Mutating a minibinder against a glycosyl-hydrolase 97 protein

The target is a bacterial glycosyl-hydrolase 97 C-terminal oligomerisation domain-containing protein.

Target sequence: MLYEGVRGMESSGLKRRARHETILPFARYLAGPTDYTTMIFTDRRRDSTWAHQIACLATFHSPILTIAAHPQSVLDNPALDVIKSIKAVWDETIVLPESKIGELSIFARRSGQMWIVAVMSAGPVRTIRVPLAFLGEGDYKATLVHDVADNPAAVKVENTTLDHRGSLEVQLQSGGGFVGRFVK

Starting minibinder sequence: DDSRYRVYLVRIRDLDDDDDDEYYFLVLTAPSEVKNEDDFIRRLRRRFRRRFRFLGNKTVNVSRIRL

Structure prediction before any mutation:
């Protein structure tokens, strides 16, 4: 079900989309799940990046999520495999303490042996550190979806191996984002 | 697997227009919240009842798909 309030809010307040989307997870978390439109890959993404929009999918809990991107653009996205991994129901959710409402949202969610970390930023280019202590013991295969410098309409996918003792240094573009998938 | 999103392709077609104007978009639904296609269509029509009424010459076709 799509709510008129969410759609109306998107059409009237979209100039500061990145800021709006770093507030909503915390407001909606208290009020419960509600419908939303995400993965806005066209110029209507405003000051957010593609990585930010994919992180939005992993951050919001909603019974119905409308995908604004044309279906073919989802299929052509380098992050498709990660996008397909994002669950509707999660076993565990952790809001990392580095989060700051209206500026930075960092959620870690687990489904079985898989973790997804989703980062949304509403600020200028910056580097953040994401501690991996939420992971269980052992090596994880990590698939990381990054912003691309000077191209808000692109992502770069990185594959690596890491464990809970490390941290990730993530460079966020203006209004940027990041998604990490960690599988044992 | 009820933890995965169910994906629907929604097509909206204008019955009064010979040029076959169609809108396509994907909707992800949580199986725990939206039980089946009929439930999805009912929720979609209720949510957009004013719009569907104003667009009364349009059809809404829904297909479940896999990405």

Every structure and binding outcome here is a prediction from a modeled interface, and none was measured.

1. The first mutant was R4Q, in the binder's opening loop, where Arg4 sat close to another positive charge, the target's Lys87. The predicted effect on binding was essentially nil, and the parent sequence stayed. Glutamine could not be placed reliably at the interface. Removing a like charge might be expected to help, but this repulsion apparently was not what limited the design.

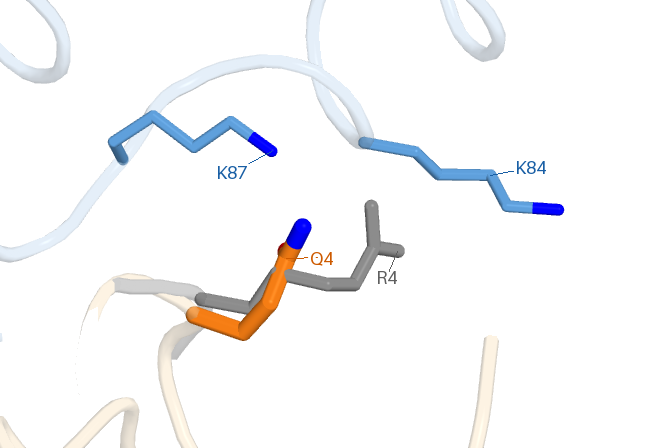
R4Q near target Lys84 and Lys87, with the old side chain in gray, the new one in orange and target residues in blue. Here and below, any dashes link polar atoms that lie close in one sampled model; the discussion ignores those that don't recur across predictions.

2. R43F changed an arginine in the binder's helix that packed against the target's Ile64. Once it was introduced, the modeled interaction weakened, so it was dropped. The mutant had no dependable pose. Phenylalanine looks like a natural partner for isoleucine, but a rigid ring may fit poorly where a long, flexible side chain lay.

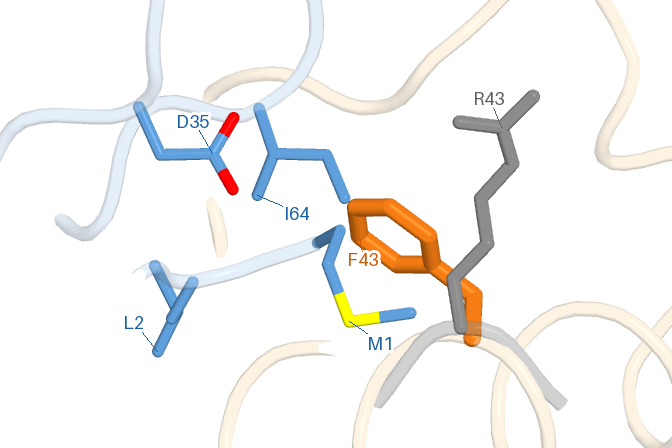
R43F laid onto the parent's pose, with target Leu2, Asp35 and Ile64.

3. D1W/F48V/L67Y altered both ends of the binder and its helix. Asp1 had grazed the target's Lys87, Phe48 had packed on target Leu2, and Leu67 on target Lys84. With these in place, the binder was predicted to underperform the parent sequence. Its position was uncertain, so the loss cannot be traced to either new terminal ring or to the smaller helix residue.

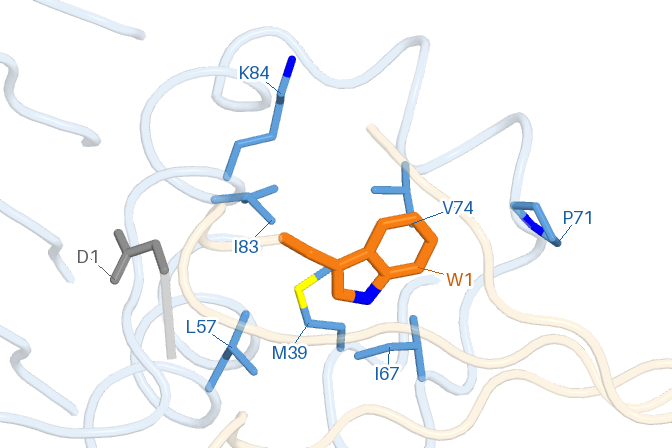
D1W laid onto the parent's pose, with target residues including Pro71, Val74 and Lys84.

4. Next came L28F/R43E/F48I. Leu28, in the binder's second strand, made a backbone hydrogen bond with the target's Leu65 and packed on its Leu57 and Ile67, while binder Arg43 and Phe48 rested on target Ile64 and Leu2. By the model's reckoning, this was a weaker binder than the parent sequence. No trustworthy contacts emerged. Phenylalanine may have crowded the aliphatic patch, though either helix mutation could also be responsible.

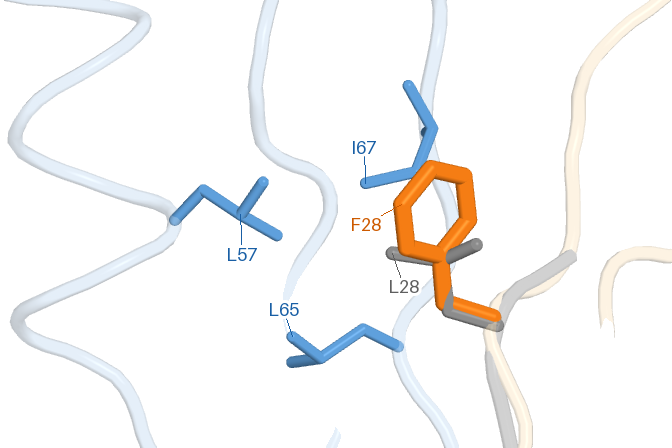
L28F beside target Leu57, Leu65 and Ile67.

5. R43Y returned to the binder arginine lying against the target's Ile64. Its predicted effect on binding was unfavorable, and it was set aside. The model again settled on no clear pose. Tyrosine's hydroxyl did not rescue an aromatic here, which suggests that the position prefers arginine's flexibility or charge to a ring.

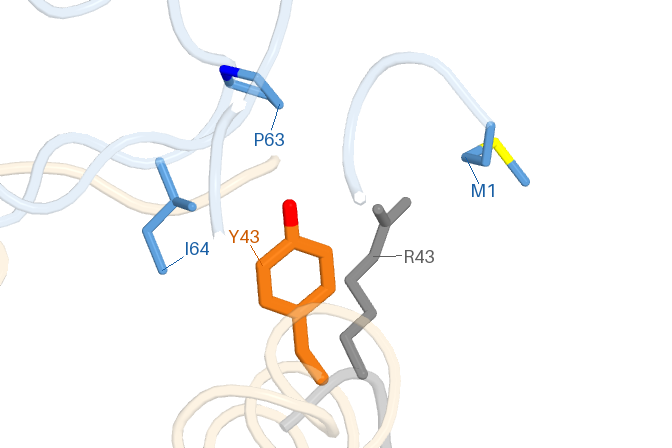
R43Y with target Met1, Pro63 and Ile64.

6. L9I/L28V/R46E touched both binder strands and the helix. Leu9 had brushed the target's Pro71, Leu28 had packed on target Leu57 and Ile67, and Arg46 had no lasting partner. With the three introduced, the computed interaction weakened, and the parent sequence was kept. The new contacts were unresolved. Valine may be too short to cover leucine's patch, but it was not tested alone.

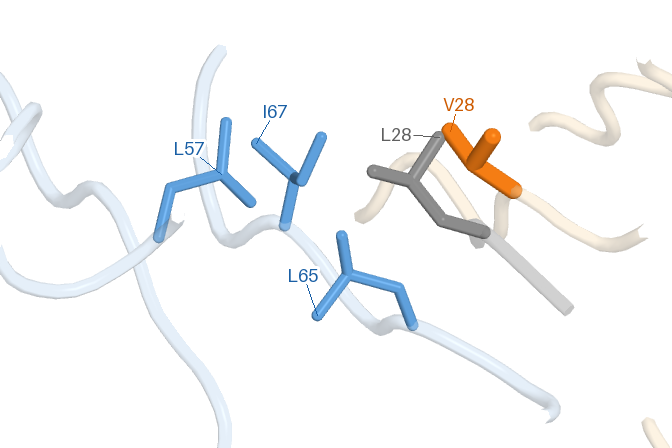
L28V beside target Leu57, Leu65 and Ile67.

7. L26Y replaced a residue in the binder's second strand that hydrogen-bonded through its backbone to the target's Ile67 and packed on both Ile67 and Pro71. The mutant was predicted to fall short of the parent sequence and was discarded. It could not be docked with confidence. A large ring with a polar tip probably suits this hydrophobic spot less well than a compact aliphatic side chain.

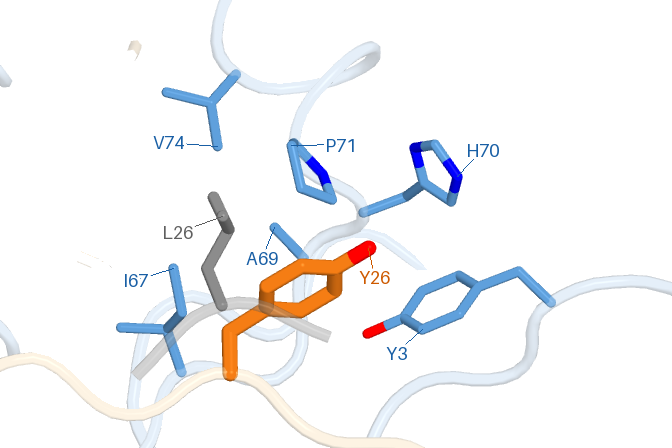
L26Y among target Ile67, Ala69, His70 and Pro71.

8. R47E reversed a charge in the binder's helix, where Arg47 only skimmed the target's Leu2 and Asp35. By the model's reckoning, this was a far stronger binder, and it became the parent sequence. Glu47 itself made no steady contact, but the pose shifted. Binder Tyr5 gained a hydrogen bond to the backbone of target Ser62, Phe25 packed on target Ala68, and Glu33 on target Ile64. Binder Leu26 and Leu67 lost their packing on target Ile67 and Lys84, respectively. Direct contacts do not explain the gain. One possibility is that an acid eased the crowding of positive charge in this arginine-rich helix and let the binder seat differently.

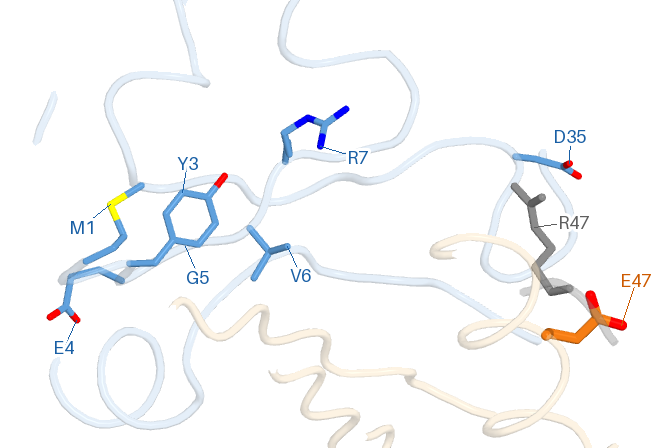
R47E with target residues including Met1, Arg7 and Asp35.

9. S3W/L28Y/A30R put larger side chains at three binder positions that made backbone hydrogen bonds, to the target's Ala88, Leu65 and Pro63 respectively. Leu28 also packed on target Leu57, Leu65 and Ile67, and Ala30 on Pro63. The predicted effect was strongly unfavorable, and none was retained. No reliable pose remained. Backbone pairing needs a close approach, which added bulk at any of these sites could have blocked.

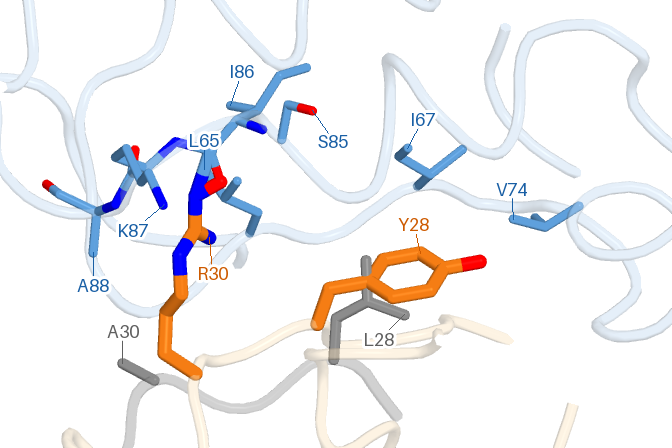
L28Y and A30R, with target residues including Leu65, Ile67 and Ala88.

10. In Y5F/D19Y/L28I, binder Tyr5 had hydrogen-bonded to the backbone of the target's Ser62 and packed on its Ile86, Lys87 and Ala88. Asp19 had no regular contact, and Leu28 sat on target Leu57, Leu65 and Ile67. Once these mutations were made, the modeled interaction weakened sharply, leaving the parent sequence in place. The pose was too uncertain to read. Phenylalanine lacks tyrosine's hydrogen-bonding hydroxyl and isoleucine branches closer to the backbone than leucine, so even these conservative swaps are plausible causes.

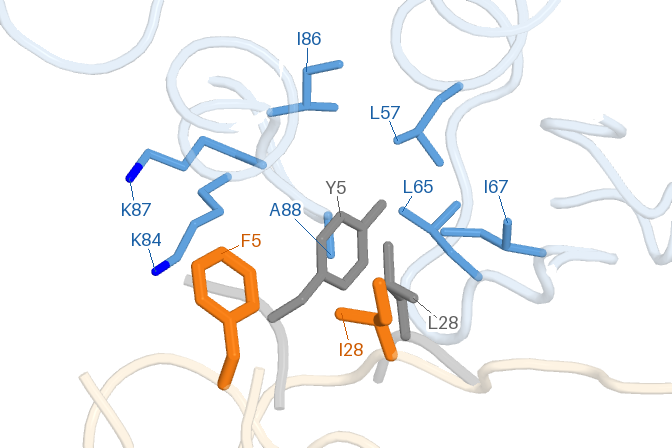
Y5F and L28I, with target Leu57, Leu65, Ile67, Ile86, Lys87 and Ala88.

11. A30H was a single mutation in the loop after the binder's second strand, where Ala30 both packed on the target's Pro63 and bonded to its backbone. With histidine in place, the binder was predicted to trail the parent sequence badly, and the alanine stayed. There was no convincing pose. The likely reason is size, since a methyl group lets the two backbones meet where an imidazole ring may not.

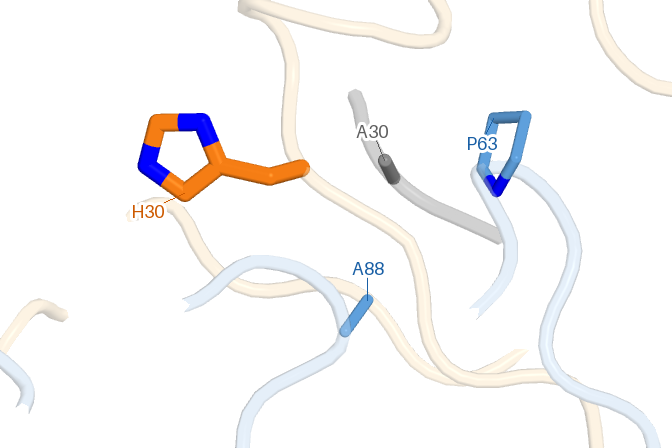
A30H with target Pro63 and Ala88.

12. Y24W/L26V/F54H changed two residues in the binder's second strand and one in a loop. Tyr24 had packed on the target's His70, Leu26 had bonded to the backbone of target Ile67 and packed on Pro71, and Phe54 had just reached target Arg7. The model rated this a stronger binder, and all three mutations entered the parent sequence. Trp24 packed on target His70 and Pro71 and added a backbone hydrogen bond with Ala69. Val26 kept leucine's contacts and restored packing on target Ile67, while His54 had no steady partner. Elsewhere, binder Tyr5 packed on target Leu65, Phe25 packed on target Met9, and Arg51 bonded to that methionine's backbone, though binder Glu33 left target Ile64. A broader ring and a strand-favoring valine may have extended the pairing between the chains, but no one mutation can be given the credit.

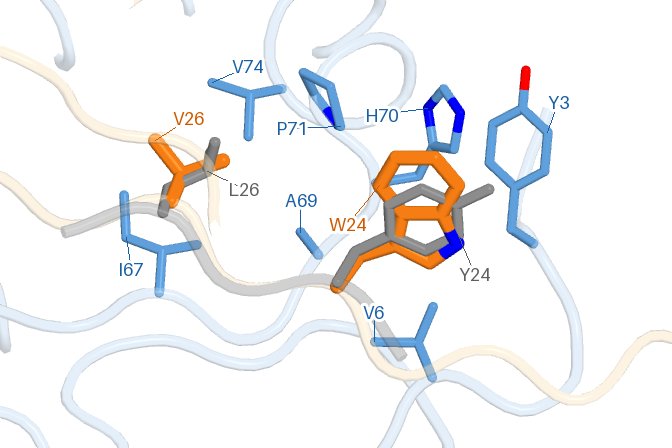
Y24W and L26V, with target Ile67, Ala69, His70 and Pro71.

13. S3T/D20G/A30H involved three binder loop residues. Ser3 had paired with the backbone of the target's Ala88, Asp20 had no consistent contact, and Ala30 had nestled against target Pro63. The predicted effect on binding was severely unfavorable, so the mutant was dropped. Its placement was unreliable. A30H had already done similar damage alone and could account for the result, which leaves little to learn about the other two.

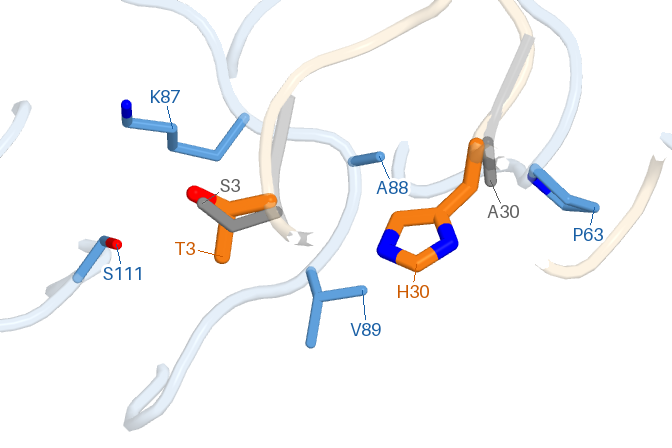
S3T and A30H laid onto the parent's pose, with target Pro63, Lys87, Ala88 and Val89.

14. Y5D/V26S/R51N substituted three well-connected binder residues. Tyr5 had bonded to the backbones of the target's Ser62 and Lys87 and packed on its Leu65, Ile86, Lys87 and Ala88. Val26 had paired with target Ile67 and packed on it and Pro71, while Arg51 had bonded to target Met9 and lain across it and Thr34. With these introduced, the computed interaction became much weaker, and the parent sequence stood. No firm pose was found. Short polar side chains probably gave up too much packing, though their separate shares are unknown.

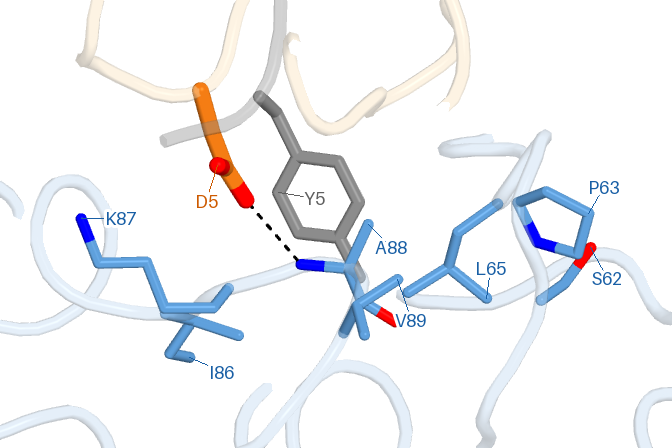
Y5D with target Ser62, Leu65, Ile86, Lys87 and Ala88.

15. F25L/E47D/L67M made three conservative swaps in the binder. Phe25 had spanned the target's Met9, Thr66 and Ala68, and Glu47 by now packed on target Pro33. Leu67 had packed on target Val74 and Leu75, with a backbone hydrogen bond to Lys84. The mutant was predicted to underperform the parent sequence by a wide margin and was not kept. Leu25 reached only target Thr66, Asp47 merely grazed target Thr34, and binder Arg51 lost its bond to target Met9. Met67 preserved leucine's contacts, so the smaller residues at 25 and 47 are the likelier causes.

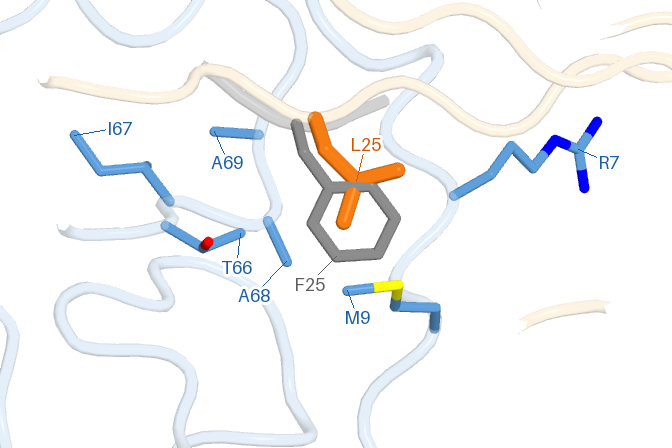
F25L with target Met9, Thr66 and Ala68.

16. E33R reversed the charge of a binder loop residue that packed on the target's Pro63. By the model's reckoning, it bound more weakly than the parent sequence, so the glutamate stayed. Arg33 kept the Pro63 contact and formed a salt bridge with target Asp35, but the pose moved. Binder Leu67 gained packing on target Lys84, while Val26 and Leu28 both lost theirs on target Ile67, and Leu44 came off target Pro33. The salt bridge seems to have come at the expense of more valuable hydrophobic packing.

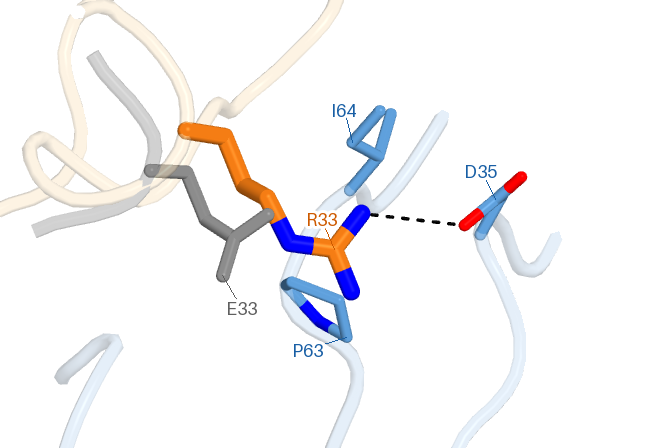
E33R with target Asp35, Pro63 and Ile64.

The best design was mutant 12, carrying Y24W/L26V/R47E/F54H. It had a confidently modeled interface and was predicted to bind far better than the starting minibinder.

Final sequence: DDSRYRVYLVRIRDLDDDDDDEYWFVVLTAPSEVKNEDDFIRRLRREFRRRFRHLGNKTVNVSRIRL

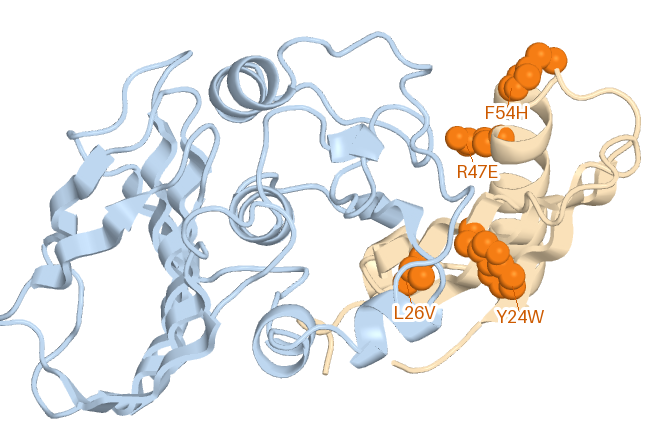
The final complex, with the target in pale blue, the binder in pale orange and side chains that differ from the start as orange spheres.

For this target, the predictions favor a binder strand paired along target residues 63 to 69, with backbone hydrogen bonds from binder positions 24, 26, 28 and 30. The best model has a broad aromatic at 24 against target His70 and Pro71, phenylalanine at 25 across target Met9, Thr66 and Ala68, a compact aliphatic at 26 and leucine at 28 on target Ile67, and a small alanine at 30 against target Pro63. The evidence for 24, 25 and 28 comes only from combined mutations.

Around that strand, the models favor binder Ser3 paired with target Ala88, a tyrosine at 5 that both packs and hydrogen-bonds, and a hydrophobic residue at 67 on target Val74 and Leu75. In the binder's helix, they prefer glutamate to arginine at 47, with Leu44, Phe48, Arg51 and Phe52 covering target Met9, Pro33 and Thr34. They argue against bulk at binder position 30, tyrosine at 26, aromatics at 43, and a salt bridge from 33 that costs the strand its packing.